# A nanobody against a bacterial VOC family protein

The target, a bacterial VOC family protein: MTIINPINYDQIDHVVLRARDIDIMLTFYRDVLGCEVVKHNEPMGLYHLRAGSSMIDLVDMNGKLGPDGGAAPGLEGHNMDHFALRLTRFDGPALQAWFSQQGVEVGGEVQRFGAKGDGPSMYLNDPEGNRLELKGPEKIAT

The starting nanobody, numbered sequentially along its chain: EVQLVESGGGVVQPGGSLRLSCVASRILVSIVNMAWYRQTPGNQRDWLATILTGGGTLYADSVKGRFTVSRDNAKNTVYLQMNSLRPEDTALYYCRDLKYDYWGQGTLVTVSS

The two are predicted to dock like this:
């Protein structure tokens, strides 16, 4: 009897970042990136933030889950190389203006390959140095 | 070795104002995110404000509108302007470099009538 692979992907549901200072990270993701805190597991030190149809979770290093990953993320060990948040619309000039108003340094608009093909991208760092990519939709020929 | 030295603490009446300074050495305040914290006896340090390398500022809800963080790159100094001070603002105040995770030794602020 052959077992057929039962795994049927939809999307990455969420990523989890370990935060050295949870309050700074929450403030940035909520107020600068516009994520919504939808759940907080206080005993675990875990915050769930909505980013469209996906989530970004923040683990407070001072909470119960924080030590599980070893040393805090930093210069000697990053959480990851980067992650990308897909935007429903990408307006490079508007994004530049918003981040300038917020005093957040951002890279210039570049083209990048992603899950739905090539599209515009813009890179920035969060307050703890995690690298983020804001990824626009691909241009689809009709 | 990075050193951060806070100053400007003291005794002030409720409703008063105070400006704290954090002078950095062996690191440029213009190229790292810098933050202010405070600590009361028996409690953990509470984050108050951050100034980002791009000049943006983030504030804890408890101090938003009363405290302002700023930076003078020529003096390699970060400031915390504290207005409308309350007795509950009495604490030891620290600055912190968020990239290399250095802390200052703290400066004491006492708000009393």

Every structure here, and every gain, loss or tie, is a computational estimate rather than a measurement.

## CDR2 and the target's G103 and P127 loops

Let's begin with L52F and G55L, both in the binder's CDR2. The predicted effect is negative. In the incumbent, our best design so far, L52 rests against target P127 and G55 grazes target G103. Both replacements add bulk, but the mutant cannot be placed reliably on the target, so we cannot see whether either crowds the site.

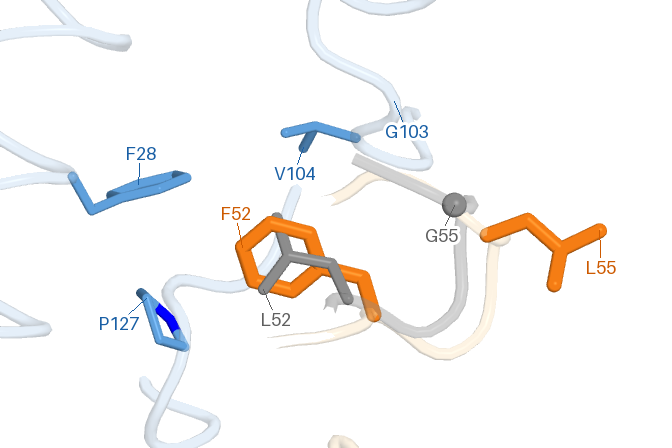
L52F and G55L near target F28, G103, V104 and P127, with old side chains gray, new ones orange and target residues blue. The close-ups each come from a single predicted structure, whose polar contacts are dashed; the text counts only contacts that most of the models share.

At the same positions, L52P with G55S is predicted to bind far more weakly, again with no trustworthy pose. Proline shortens the side chain that meets target P127 and constrains the backbone, while serine lacks glycine's flexibility. Either could distort the loop.

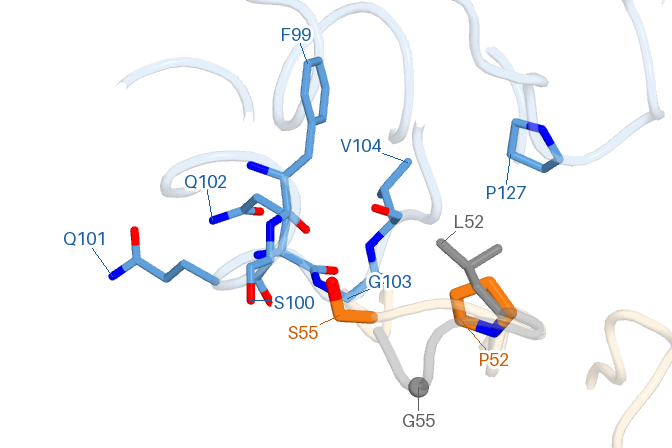
L52P and G55S laid onto the incumbent's pose, beside target residues F99 to V104 and P127.

Now take G55Q with K99W, in CDR3. Predicted affinity decreases sharply. The incumbent's K99 lies against target L75, presumably through its flexible hydrocarbon stem. A rigid tryptophan may fit poorly there, but the pose is uncertain and the glutamine could also be responsible.

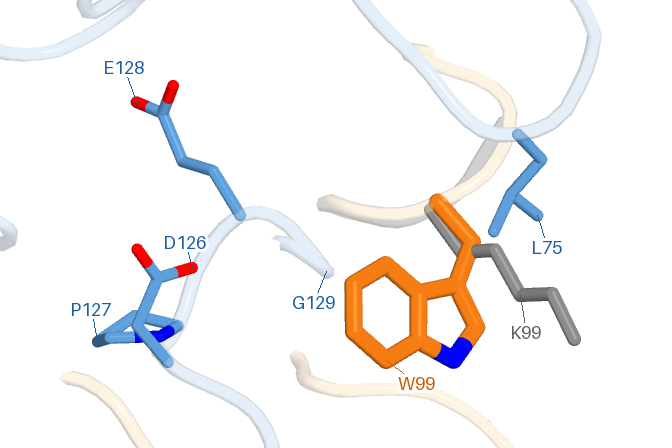
K99W with target L75 and D126 to G129.

G54A alone leaves predicted binding about where it was. Glycine only brushes target G103 and E105, whereas alanine packs against target V104 and E105, and binder D61 gains a salt bridge to target R30. However, hydrogen bonds disappear from binder T53 to target E105 and from binder L98 to target R20. The changes may cancel, and we keep the incumbent.

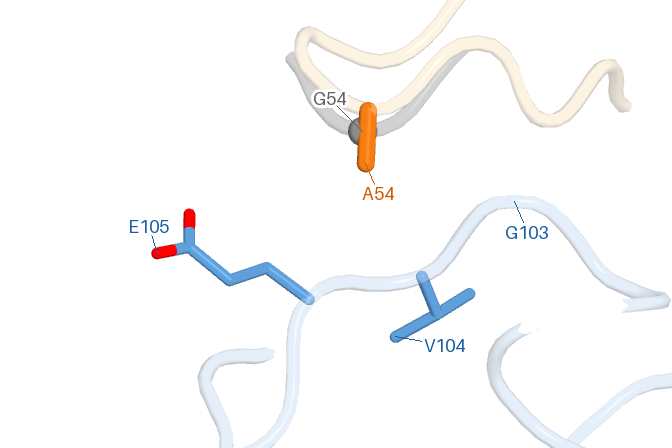
G54A beside target G103, V104 and E105.

## CDR3 and CDR1 around target R20 and P127

Together, L98P and K99D are expected to hurt badly. The incumbent's L98 covers target I24 and makes a backbone hydrogen bond to target R20. Proline could disturb that backbone, and aspartate offers little hydrocarbon to target L75. With no dependable pose, both explanations remain guesses.

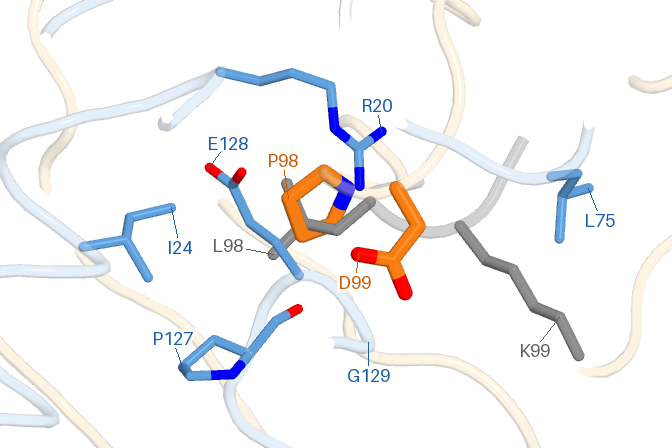
L98P and K99D laid onto the incumbent's pose, near target R20, I24, L75 and P127 to G129.

Next, N33T in CDR1 comes with G55L, and predicted affinity hardly moves. Binder position 33 exchanges a hydrogen bond to the backbone of target P127 for packing against that residue, while L55 still only grazes target G103. Binder D101 gains a salt bridge to target R20, and binder K64 loses one to target D31. The incumbent stays, but notice that leucine at 55 can be tolerated.

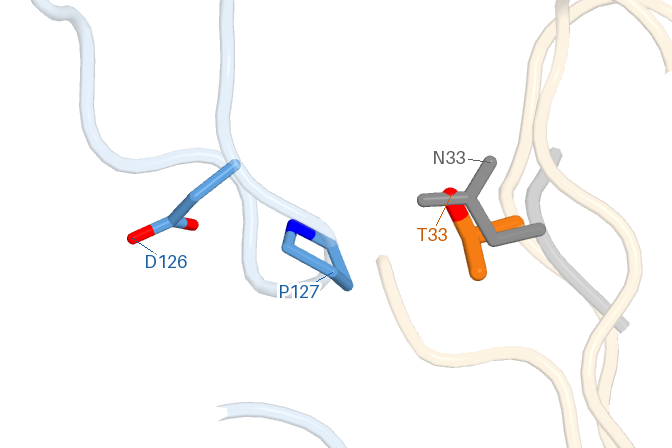
N33T beside target D126 and P127.

The mutant with N33Y and D101Q is predicted to bind more weakly. Tyrosine may be too large for the space beside target P127, and glutamine removes a negative charge that lay just within reach of target R20. No convincing pose emerges to separate these possibilities.

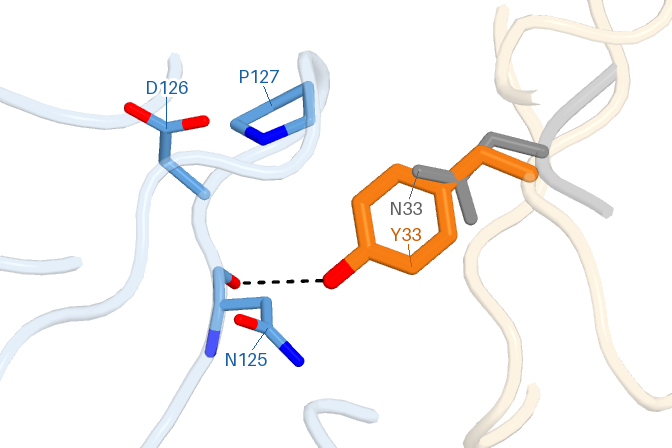
N33Y beside target N125, D126 and P127.

For L52R with L58F, the predicted effect is strongly negative. The incumbent's leucines meet largely nonpolar surfaces, L52 at target P127 and L58 at target T27 and F28. A charge at one or a rigid ring at the other could spoil the fit, though the mutant's placement is unresolved.

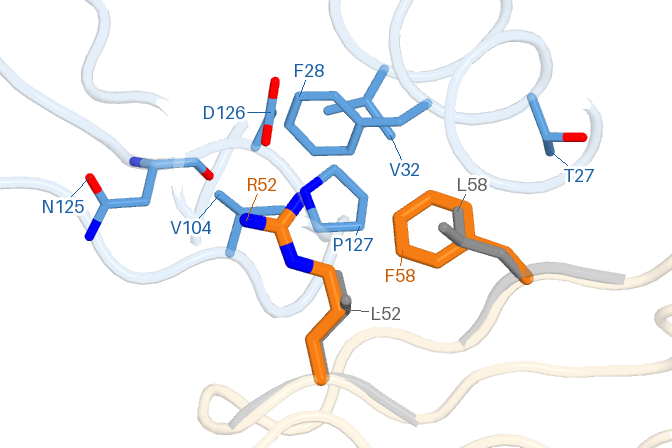
L52R and L58F laid onto the incumbent's pose, near target T27, F28, V32, V104 and N125 to P127.

Now I31N with D101E: predicted affinity increases. Binder position 31 has no consistent target contact before or after. Where the binder's D101 scarcely reaches target R20, E101 packs against it and forms a salt bridge. Glutamate's extra methylene is the likelier explanation, although neither replacement is tested alone. We carry both into the new incumbent.

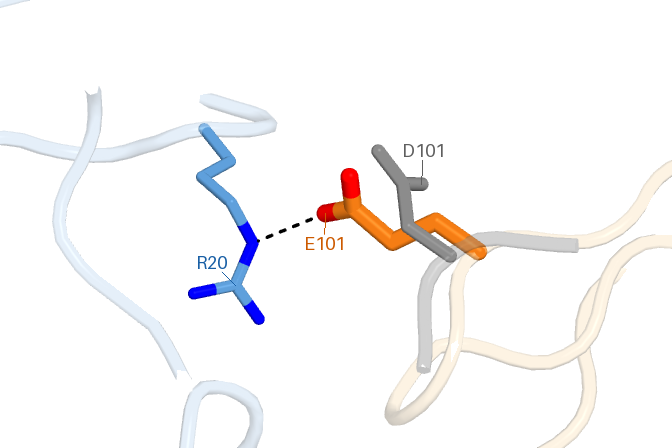
D101E beside target R20.

Against that incumbent, G55N with R96N is predicted to impair binding severely. The binder's R96 forms a salt bridge with target D21, which a short, neutral asparagine cannot reproduce. That is a plausible cause, but the pose is unreliable, and we cannot exclude the replacement beside target G103.

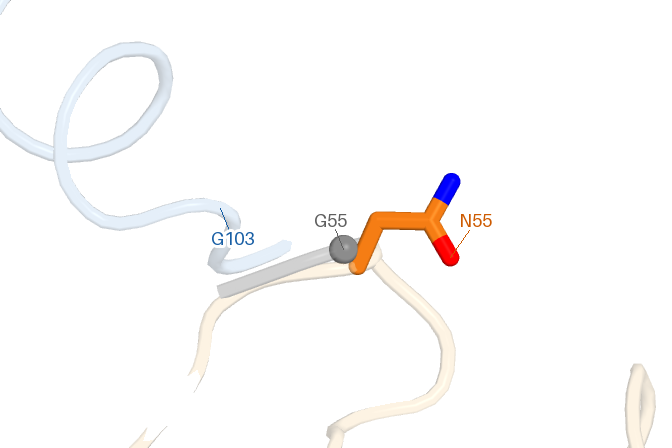
G55N beside target G103.

N33V, on its own, is predicted to improve binding. The hydrogen bond to the backbone of target P127 gives way to packing, and a compact, nonpolar valine seems well matched to the proline ring. Elsewhere, binder L52 reaches target F28 and binder G55 forms a backbone hydrogen bond with target G103, although binder R96 now sits near the like charge of target R20. This mutant becomes the incumbent.

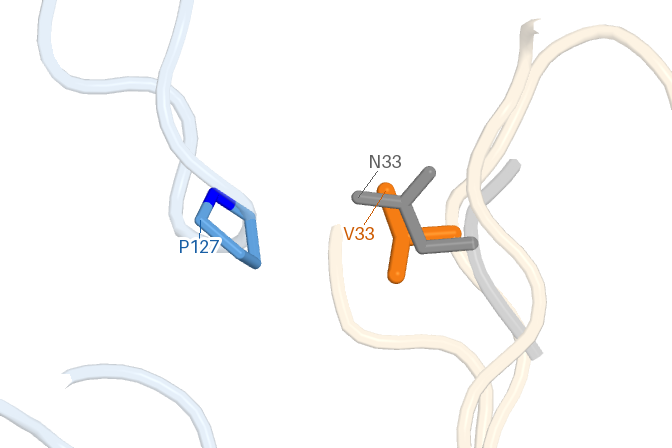
N33V beside target P127.

## The contacts with target E105, L75 and I24

T53V with Y59F makes no appreciable predicted difference, so neither is kept. Each removes a hydroxyl from the binder. V53 loses threonine's hydrogen bond to target E105 and only skims it, while position 59 touches target T27 lightly with either ring. That hydrogen bond appears dispensable.

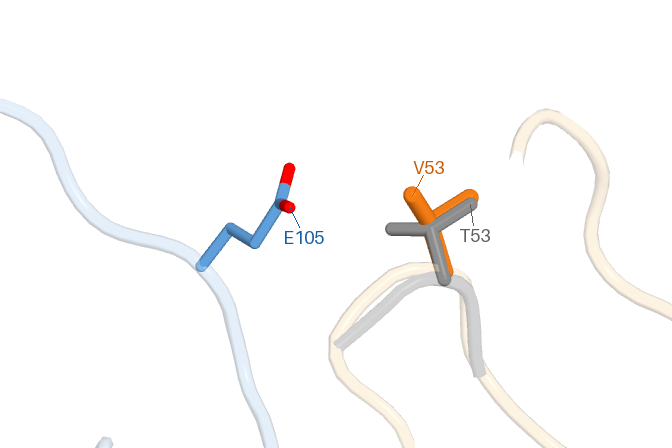
T53V beside target E105.

With Y100M alone, predicted affinity decreases steeply. Both tyrosine and methionine pack against target L75, so the contacts do not explain the loss. Perhaps the broad ring or its hydroxyl supports CDR3 in a way that methionine cannot.

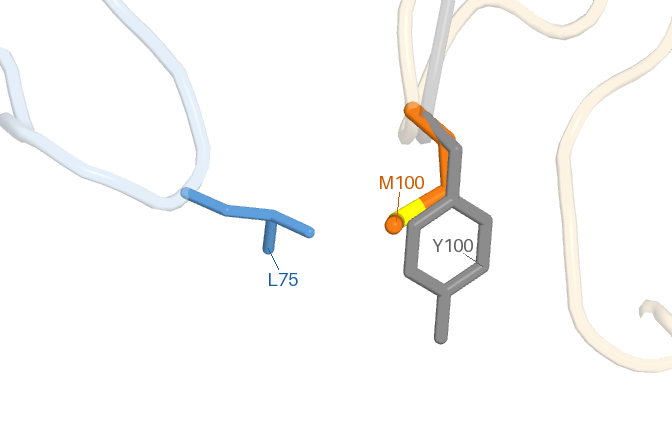
Y100M beside target L75.

L58K with Y100F is also expected to hurt greatly, and yields no credible pose. Lysine brings a charge to where leucine covers target T27 and F28. Phenylalanine keeps the ring that meets target L75 but drops the hydroxyl. We cannot tell which matters more.

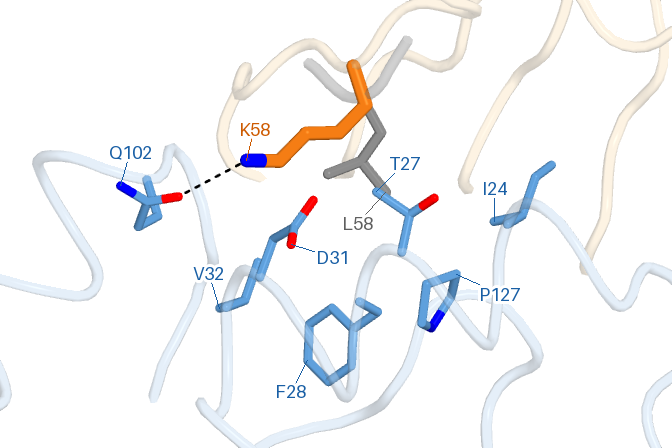
L58K near target I24, T27, F28, D31, V32, Q102 and P127.

Then G54S with L98T, whose predicted effect is heavily negative. Serine adds a polar group near target G103 and E105, and threonine offers less nonpolar surface to target I24 than leucine does. Lost packing is a reasonable suspicion, but the mutant's position is too uncertain to confirm it.

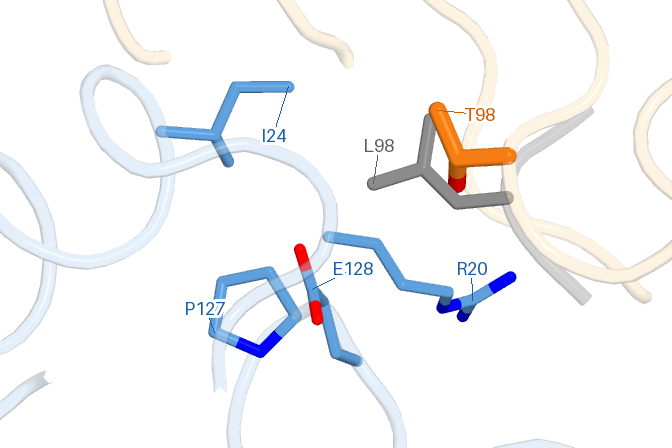
L98T near target R20, I24, P127 and E128.

## CDR2 between target I24 and E105

T50V is predicted to be roughly neutral. The binder's threonine barely meets target I24, while the similarly shaped valine packs against it. The nonpolar pairing makes chemical sense, but is not enough to displace the incumbent.

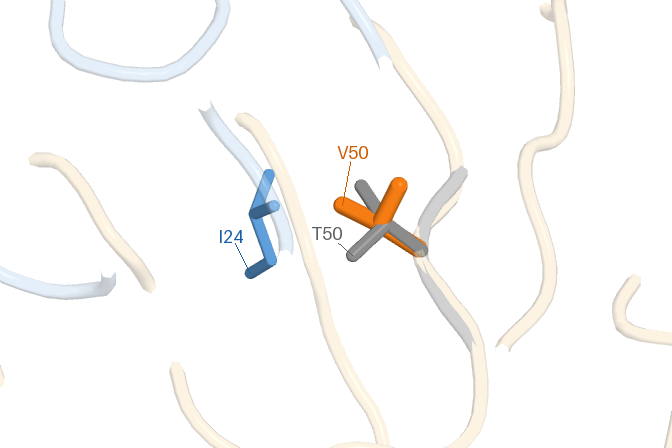
T50V beside target I24.

Pair T50G with G56T, and the mutant is predicted to bind much more weakly. Glycine removes the side chain near target I24. The incumbent's G56 makes a backbone-to-backbone hydrogen bond with target G103, a close approach that branched threonine might obstruct. The pose is too doubtful to say.

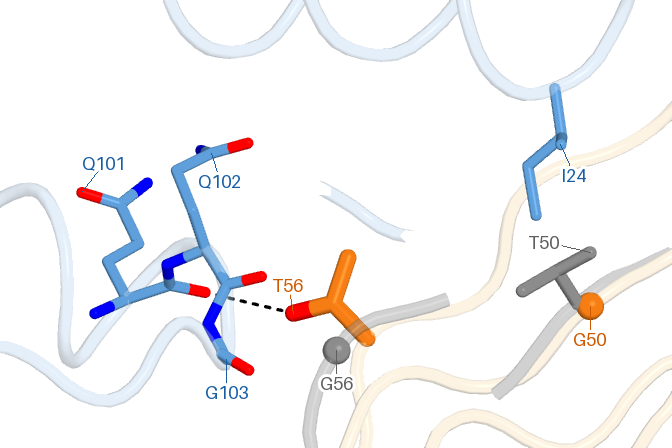
T50G and G56T near target I24, Q101, Q102 and G103.

When T50V and G54A come together, the predicted effect is positive. Binder V50 packs against target I24, and A54 against target V104 and E105, while hydrogen bonds are lost from binder T53 to target E105 and from binder G55 to target G103. Each replacement was neutral alone, although G54A was tested on the starting design. Small packing gains may add up, or the alanine may benefit from the intervening changes. We keep both.

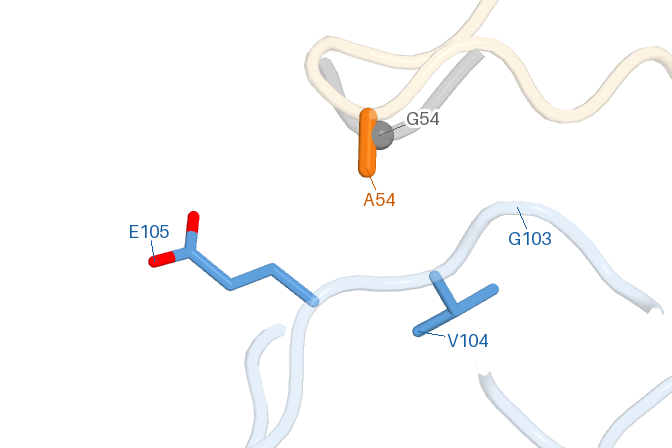
G54A beside target G103, V104 and E105.

## What this target wants

The best design overall carries I31N, N33V, T50V, G54A and D101E. It is predicted to bind far more tightly than the starting nanobody, with moderate confidence in the modelled interface.

Its sequence: EVQLVESGGGVVQPGGSLRLSCVASRILVSNVVMAWYRQTPGNQRDWLAVILTAGGTLYADSVKGRFTVSRDNAKNTVYLQMNSLRPEDTALYYCRDLKYEYWGQGTLVTVSS

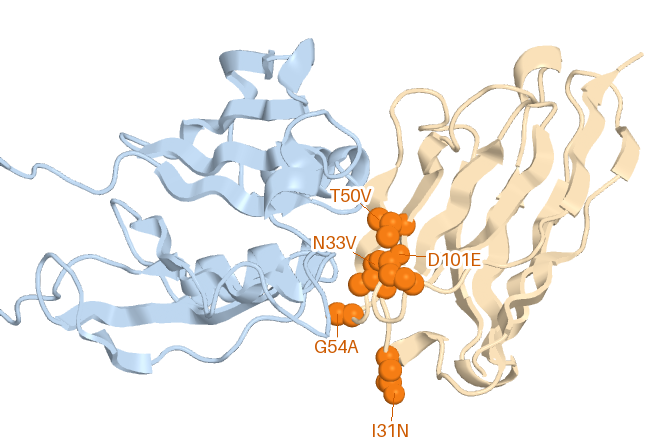
The final complex, with the target pale blue, the binder pale orange and side chains that differ from the start as orange spheres.

The predictions favor compact, nonpolar side chains across much of this site: binder V33 and L52 on target P127, V50 and L98 on target I24, A54 on target V104 and E105, and L58 on target T27 and F28. The framework contributes too, though it goes untested: binder W47 covers target D23, I24 and T27, and binder Y37 hydrogen-bonds to target D21.

At the charged patch, they favor opposite charges with enough reach, binder R96 for target D21 and binder E101 for target R20. They also favor keeping binder G56 against the backbone of target G103, and binder K99 and Y100 against target L75.

As for what to avoid, the clearest predicted warning is methionine in place of binder Y100. Prolines at binder positions 52 or 98, aromatic rings or charges at 52 or 58, tyrosine at 33, and replacements at 56, 96 or 99 all appear in mutants predicted to bind more weakly. Those replacements come in pairs, however, so their individual costs remain uncertain.